Student: How can a minibinder grip a site that mixes exposed hydrophobic side chains with acidic and basic ones? The target is a DUF3515 domain-containing protein from Nocardioides sp.

Target sequence: MCTSDGSVPPASRRLGSIRTRGAVALTAVLAMATVSGCGSDEVALPSPSPANPAQEQRCRDLIDALPKTVADQPSRAVDPPDALGAAWGDPAITLTCGDRMPTEFDRFSACQVVDNVAWFVPDQQLYDDDRDAELATVGRRPVVRVHLPATYRPDGLAAVMVDLAPAVTQHLRLVKRCR

Starting binder: QQYYLQRYLTYYDRRRGRLIIIARFIDEYGRRIDPTFIFRDGRLYYDDDDDYGYYDERLAEFLLDRLQ

Predicted structure:
Amino acid sequence: MCTSDGSVPPASRRLGSIRTRGAVALTAVLAMATVSGCGSDEVALPSPSPANPAQEQRCRDLIDALPKTVADQPSRAVDPPDALGAAWGDPAITLTCGDRMPTEFDRFSACQVVDNVAWFVPDQQLYDDDRDAELATVGRRPVVRVHLPATYRPDGLAAVMVDLAPAVTQHLRLVKRCR
Amino acid sequence: QQYYLQRYLTYYDRRRGRLIIIARFIDEYGRRIDPTFIFRDGRLYYDDDDDYGYYDERLAEFLLDRLQ
């Protein structure tokens, strides 16, 4: 969020004192420099490196198919603009395509299947609504990873899975089912 | 066969008129299972990446009792 203070003068001194004449001539120049320190609205994304050009193309096709809203949040511009990813809302829900699986994932990890897409979420995050969630597709190439700020929970976790499932099933090649 | 519901979350998908239930059960031997259910029109469906259909009726009945 943009919160660099204060280019706005603290004009709270309107002392309505008001009534006395003595006047404080003050206010003649309330033309204070109201400086908005807001930076860019783009969401910075990491730059994953897909393993080969075919995976990179699948990522681009996936990104073109992503919904305009995820967990009821509108899409946002990303930086760099050609990043293999997308973002929604503020704070941002982010998606990257072509990442590695998280190092926490192993052959004993559970997965959560929604609409034929298997996801891994670290156990400490899955059922703790006070924590951000890191989701990764399981058994598909290329891998998609999603960051979900805790502010969208509890509903946002399953909402992300539901909202992304059409694009994932259409564009990420299933290579192994989660059993 | 005994199952213990350890944790779950629910999400109502308004666009499709269904309740998504992501759950963790532990069986009597301490093994974890993590089913996802879809509840719609009074019926419970099991959603996995192999097949889409009814889950084990005992798990479904157990879950429905907790969701009432």

Tutor: It has to cover nonpolar surface while giving any charge it buries a partner. All structures and outcomes here are computed, not measured. Each candidate is compared with the parent sequence, the best binder so far.

Student: Is the variant with p.Arg7Ile and p.Asp49Gln a weaker or stronger partner?

Tutor: Weaker, the prediction suggests. Binder position 7, in the first strand, leaves target Tyr127, while loop position 49 loses target Val113, Arg177 and Cys178. Either loss could be responsible.

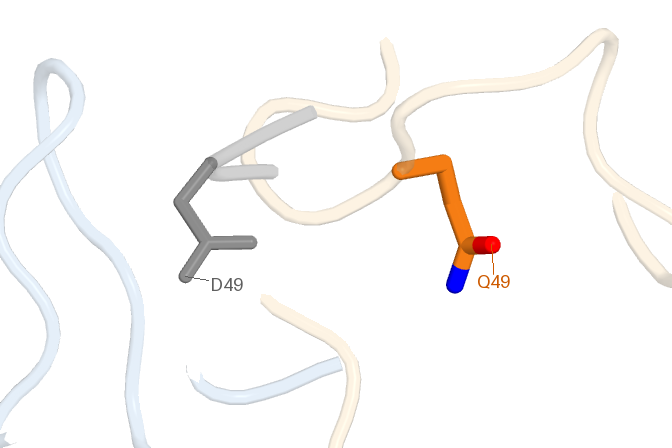
Close-up of p.Asp49Gln, old binder overlaid on the new pose, with the old side chain gray, the new orange and no target residue (otherwise blue) near enough to draw. Throughout, dashed lines are the polar contacts of just the one model drawn; the text goes by what most predictions agree on, which may be fewer bonds.

Student: Does p.Arg7Lys still hold onto the target as well?

Tutor: Yes, just as well in the model. Lysine lies against target Tyr127 as arginine does, so either long, basic side chain seems to serve.

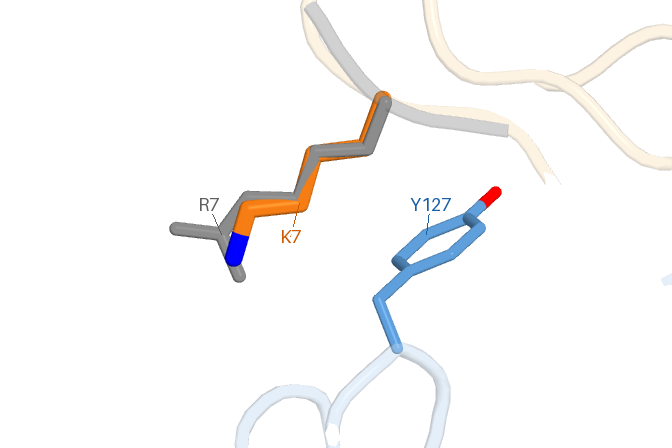
Close-up of p.Arg7Lys with target Tyr127.

Student: Does p.Asp34Asn make the binder stick better?

Tutor: No, predicted binding worsens. This loop residue trades contact with target Ala110 for a backbone hydrogen bond to target Gln112. The contacts don't clearly explain the decline.

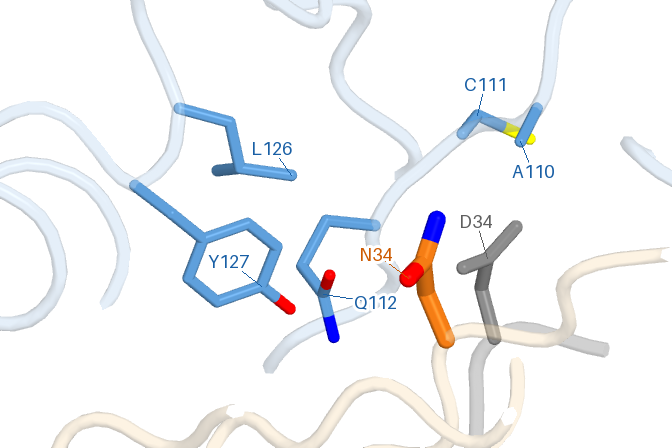
Close-up of p.Asp34Asn with target Ala110, Gln112 and Tyr127.

Student: Is p.Asp47Pro weaker or stronger?

Tutor: Neither, by prediction. The loop aspartate hydrogen-bonds to the backbone of target Asp115, but sits near its negative charge. Proline removes both the bond and the repulsion, which may cancel out.

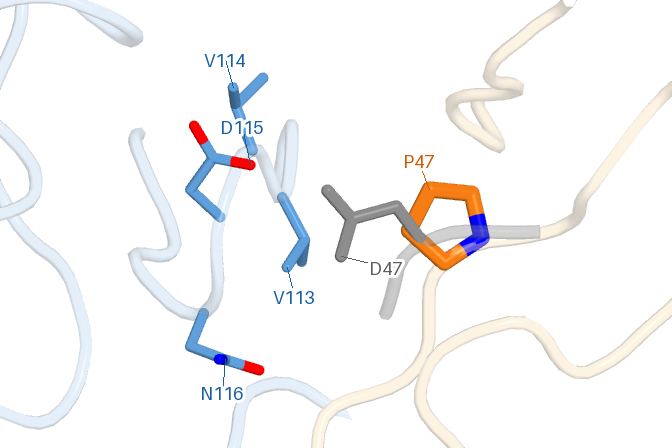
Close-up of p.Asp47Pro with target Val114 and Asp115.

Student: With p.Arg24Leu and p.Asp50Glu, does the binder hold on as well?

Tutor: No, it is predicted to hold less well. Leu24, in the second strand, still meets target Tyr127 but cannot form arginine's salt bridge to target Asp123. Glu50 keeps its loop's charge yet loses target Arg177. Either broken pairing could matter.

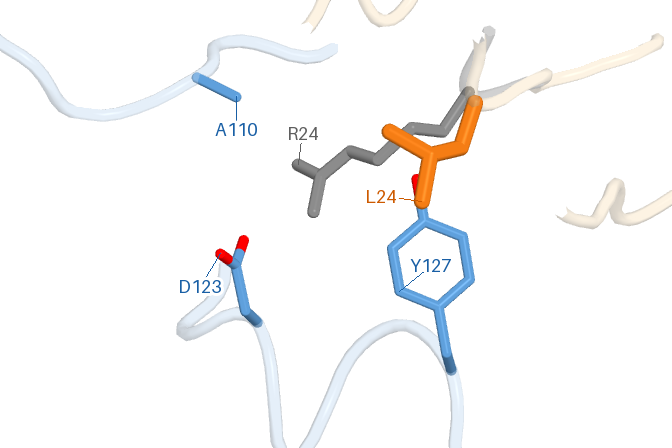
Close-up of p.Arg24Leu with target Asp123 and Tyr127.

Student: Does p.Asp47Met improve binding?

Tutor: Yes, in the prediction, and this becomes the parent sequence. Methionine gives up the hydrogen bond to target Asp115 and settles against target Val114. Proline also removes the charge without benefit, so the added nonpolar contact probably makes the difference.

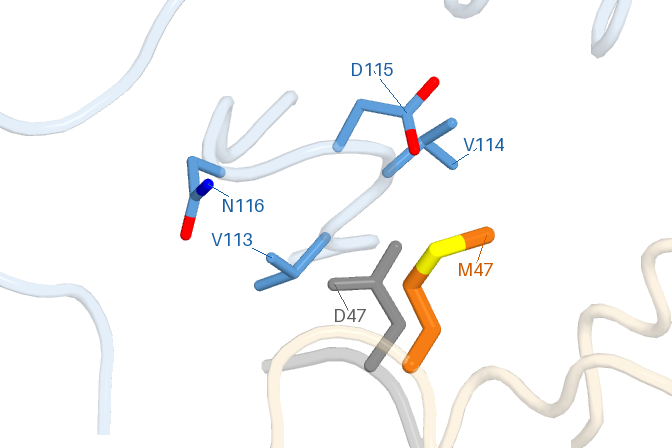
Close-up of p.Asp47Met with target Val114 and Asp115.

Student: Do p.Ile22Val and p.Asp48Leu make a weaker or stronger partner?

Tutor: A much weaker one, as modelled. The smaller Val22, in the second strand, still reaches target Gln112, but loop position 48 loses target Val113. The whole binder shifts, and neither substitution can be singled out.

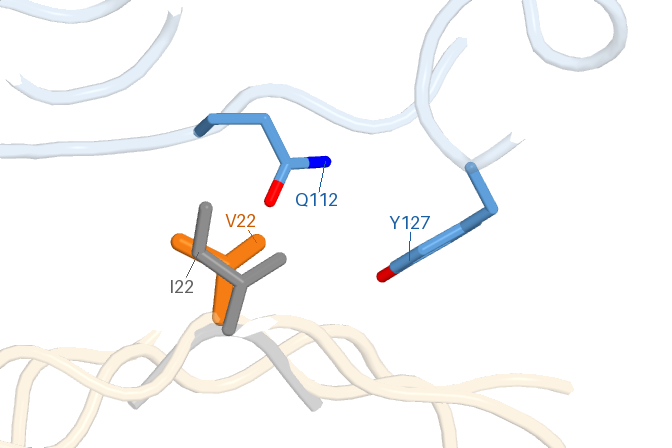
Close-up of p.Ile22Val, old binder overlaid on the new pose, with target Gln112 and Tyr127.

Student: Does p.Arg7Phe hold on as well?

Tutor: Yes, even better in the model, so it is carried forward. Arginine's hydrogen bond to the backbone of target Tyr127 goes, but phenylalanine rests against both that residue and target Leu126. A ring plausibly suits this hydrophobic helix surface. Binder Gln6 also gains a hydrogen bond to Tyr127.

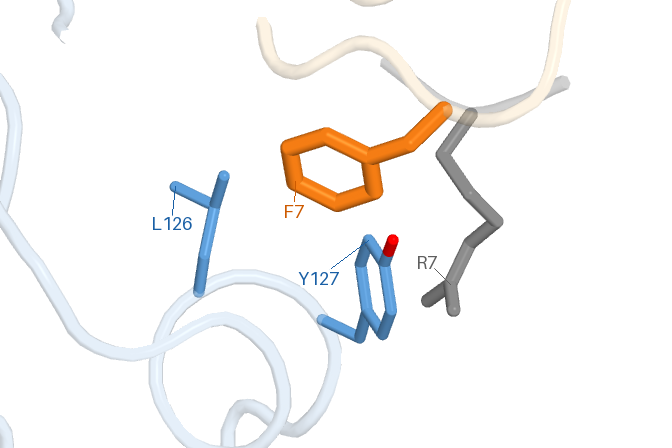
Close-up of p.Arg7Phe with target Leu126 and Tyr127.

Student: Do p.Asp48Asn and p.Ala60Lys help it stick?

Tutor: Yes, predicted binding improves, and both join the parent sequence. Asp48, which in the parent pairs with target Arg179, gives way to an amide that hydrogen-bonds to the backbone of target Val113, Asp115 and Asn116. Binder position 60, in the helix, makes no lasting contact either way. Asn48 looks the likelier cause, but no candidate separates them.

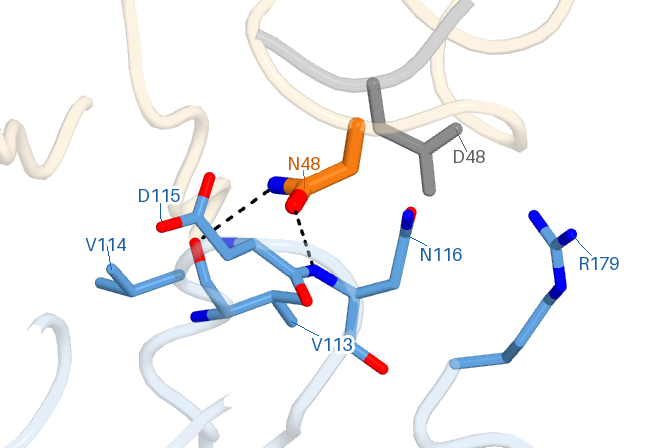
Close-up of p.Asp48Asn with target Val113, Asp115, Asn116 and Arg179.

Student: Is p.Thr10Asp weaker or stronger?

Tutor: Far weaker, the model indicates. Both residues, in the first strand, only graze target Asp155. Charge repulsion or aspartate's poor fit in strands might contribute, but local contacts don't settle it. Elsewhere, binder Asp49 loses a hydrogen bond to target Asn116, and binder Tyr54 leaves target Arg179.

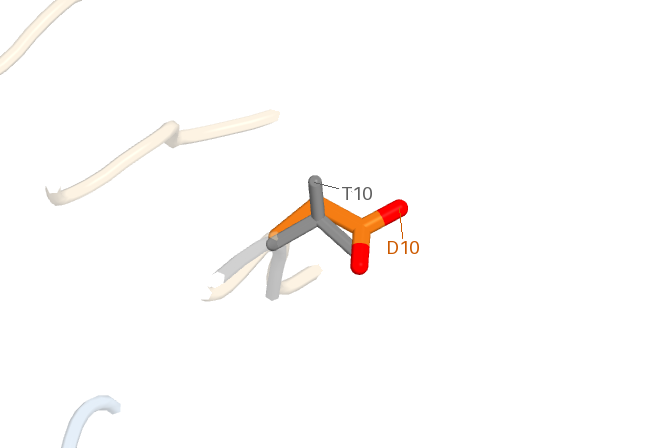
Close-up of p.Thr10Asp, with no target residue near enough to draw.

Student: Does p.Arg32Tyr keep its hold?

Tutor: Yes, the predicted hold is similar. This third-strand arginine bonds to target Asp123 and the backbone of target Phe108, whereas tyrosine only brushes Asp123 and target Tyr127. Those bonds appear dispensable.

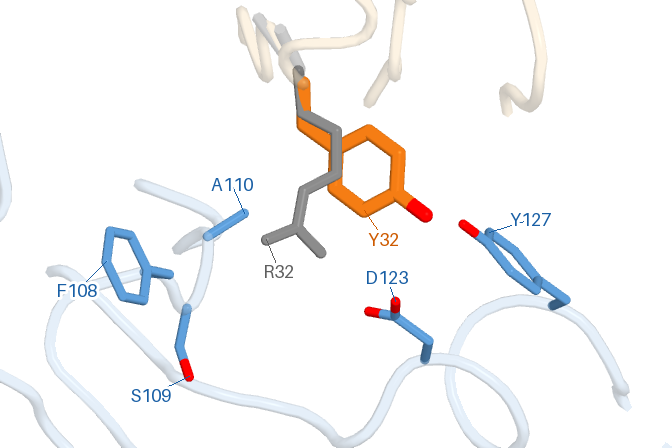
Close-up of p.Arg32Tyr with target Phe108, Asp123 and Tyr127.

Student: Does p.Tyr54Phe improve binding?

Tutor: No, computed binding stays roughly where it is. Either ring in this loop lies against target Arg179, suggesting the hydroxyl adds little.

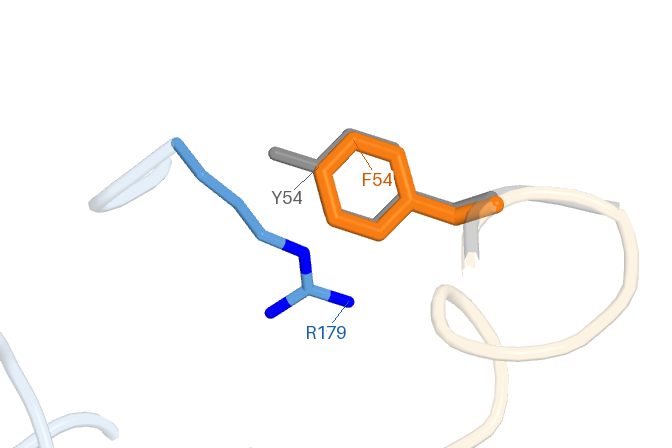
Close-up of p.Tyr54Phe with target Arg179.

Student: Do p.Leu9Met and p.Arg16Met weaken or strengthen the pairing?

Tutor: Neither, according to the prediction. Leu9, in the first strand, skims target Leu157 and Ala158, while Met9 sits against target Leu126 and Leu157. Loop position 16 loses its faint contact with target Asp115 and Pro166. Small effects might offset each other.

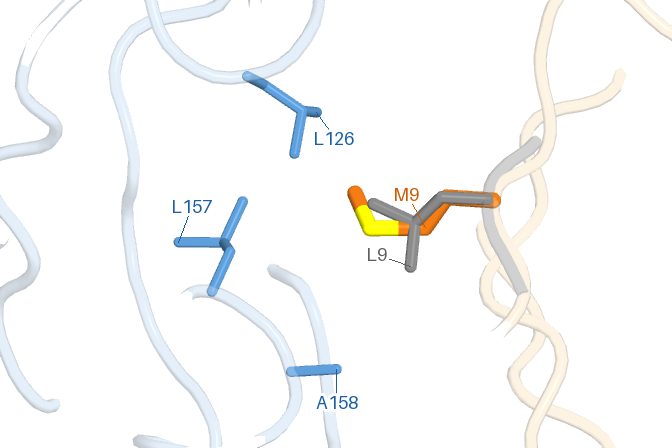
Close-up of p.Leu9Met with target Leu126, Leu157 and Ala158.

Student: Does p.Phe7His hold on as well?

Tutor: Yes, about as well in the model. Histidine keeps target Tyr127 but loses target Leu126. That refines the earlier explanation: a ring against Tyr127 may matter more than reaching the leucine.

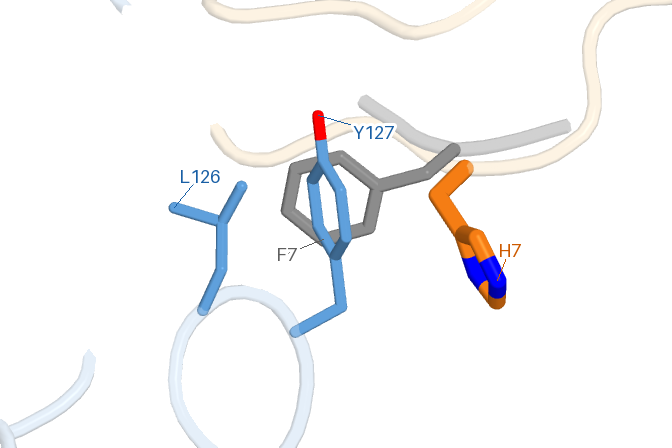
Close-up of p.Phe7His with target Leu126 and Tyr127.

Student: Does p.Ile20Leu make it stick better?

Tutor: No, predicted binding hardly moves. This second-strand isoleucine just reaches target Val162, and leucine adds only a glancing contact with target Val114, probably too loose to matter.

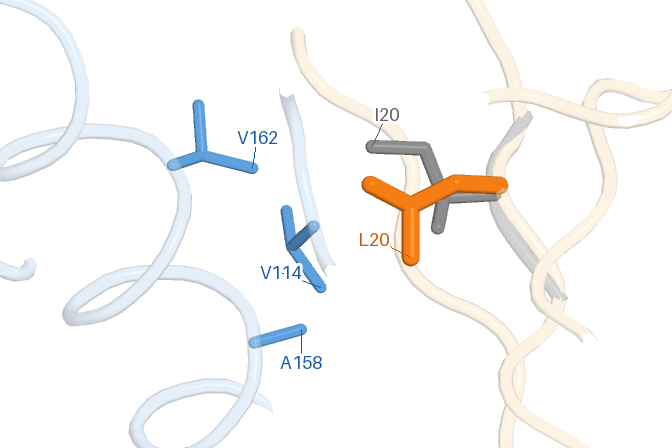
Close-up of p.Ile20Leu with target Val114 and Val162.

Student: Is p.Arg32Leu weaker or stronger?

Tutor: Apparently neither, in the model. Leucine loses the bonds to target Phe108 and Asp123, making only light contact with Asp123 and target Ala110. Binder Arg24 also pairs with Asp123, which may explain why both tyrosine and leucine are tolerated.

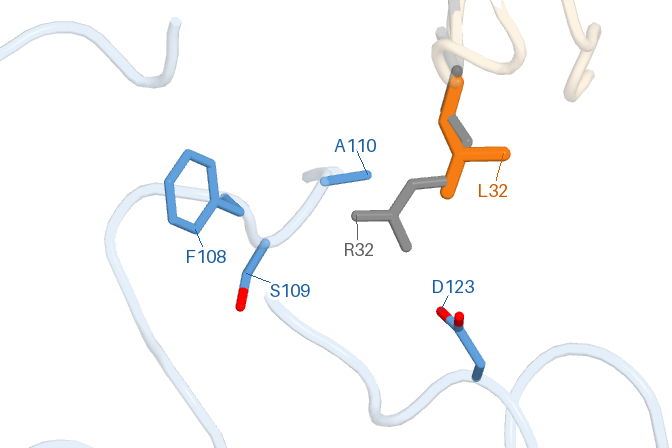
Close-up of p.Arg32Leu with target Phe108, Ala110 and Asp123.

Student: Does p.Asp50Arg hold on as well?

Tutor: No, its predicted hold is far weaker. Aspartate forms salt bridges with target Arg177 and Arg179, while arginine makes no stable contact and is presumably repelled. The neighboring loop suffers too: binder Met47 leaves target Val114 and Asp115, and binder Asn48 loses its hydrogen bond to target Val113.

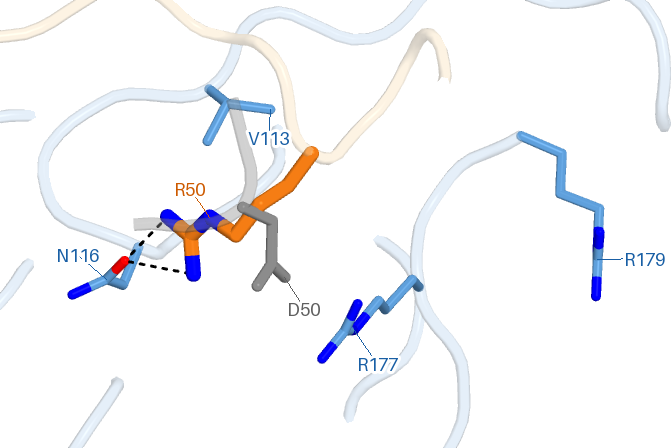
Close-up of p.Asp50Arg with target Arg177 and Arg179.

Student: Which design comes out best?

Tutor: The one carrying p.Arg7Phe, p.Asp47Met, p.Asp48Asn and p.Ala60Lys. It is predicted to bind far better than the starting binder, with a confidently modelled interface.

Final binder: QQYYLQFYLTYYDRRRGRLIIIARFIDEYGRRIDPTFIFRDGRLYYMNDDDYGYYDERLKEFLLDRLQ

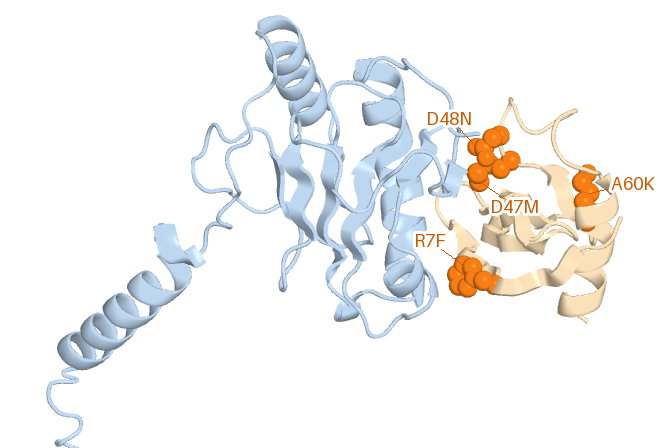
The whole final complex, target pale blue and binder pale orange, with side chains that differ from the start as orange spheres.

Student: So what does this target want from a binder?

Tutor: The predictions favor a ring at binder position 7 against target Tyr127, and a flexible nonpolar side chain at 47 against target Val114. They favor aspartate at 50, facing target Arg177 and Arg179, and probably an amide at 48 to bond with the target backbone.

Binder Tyr11 covers the target helix around Ala158 and Val162, while binder Arg15, Arg18 and Arg24 pair with target Asp163, Asp115 and Asp123 respectively, though none is varied alone. Binder positions 20, 32 and 54 tolerate the replacements tried.

The predictions argue most strongly against a positive charge at binder position 50, aspartate at 10, and Val22 combined with Leu48. They also favor keeping aspartate over asparagine at 34.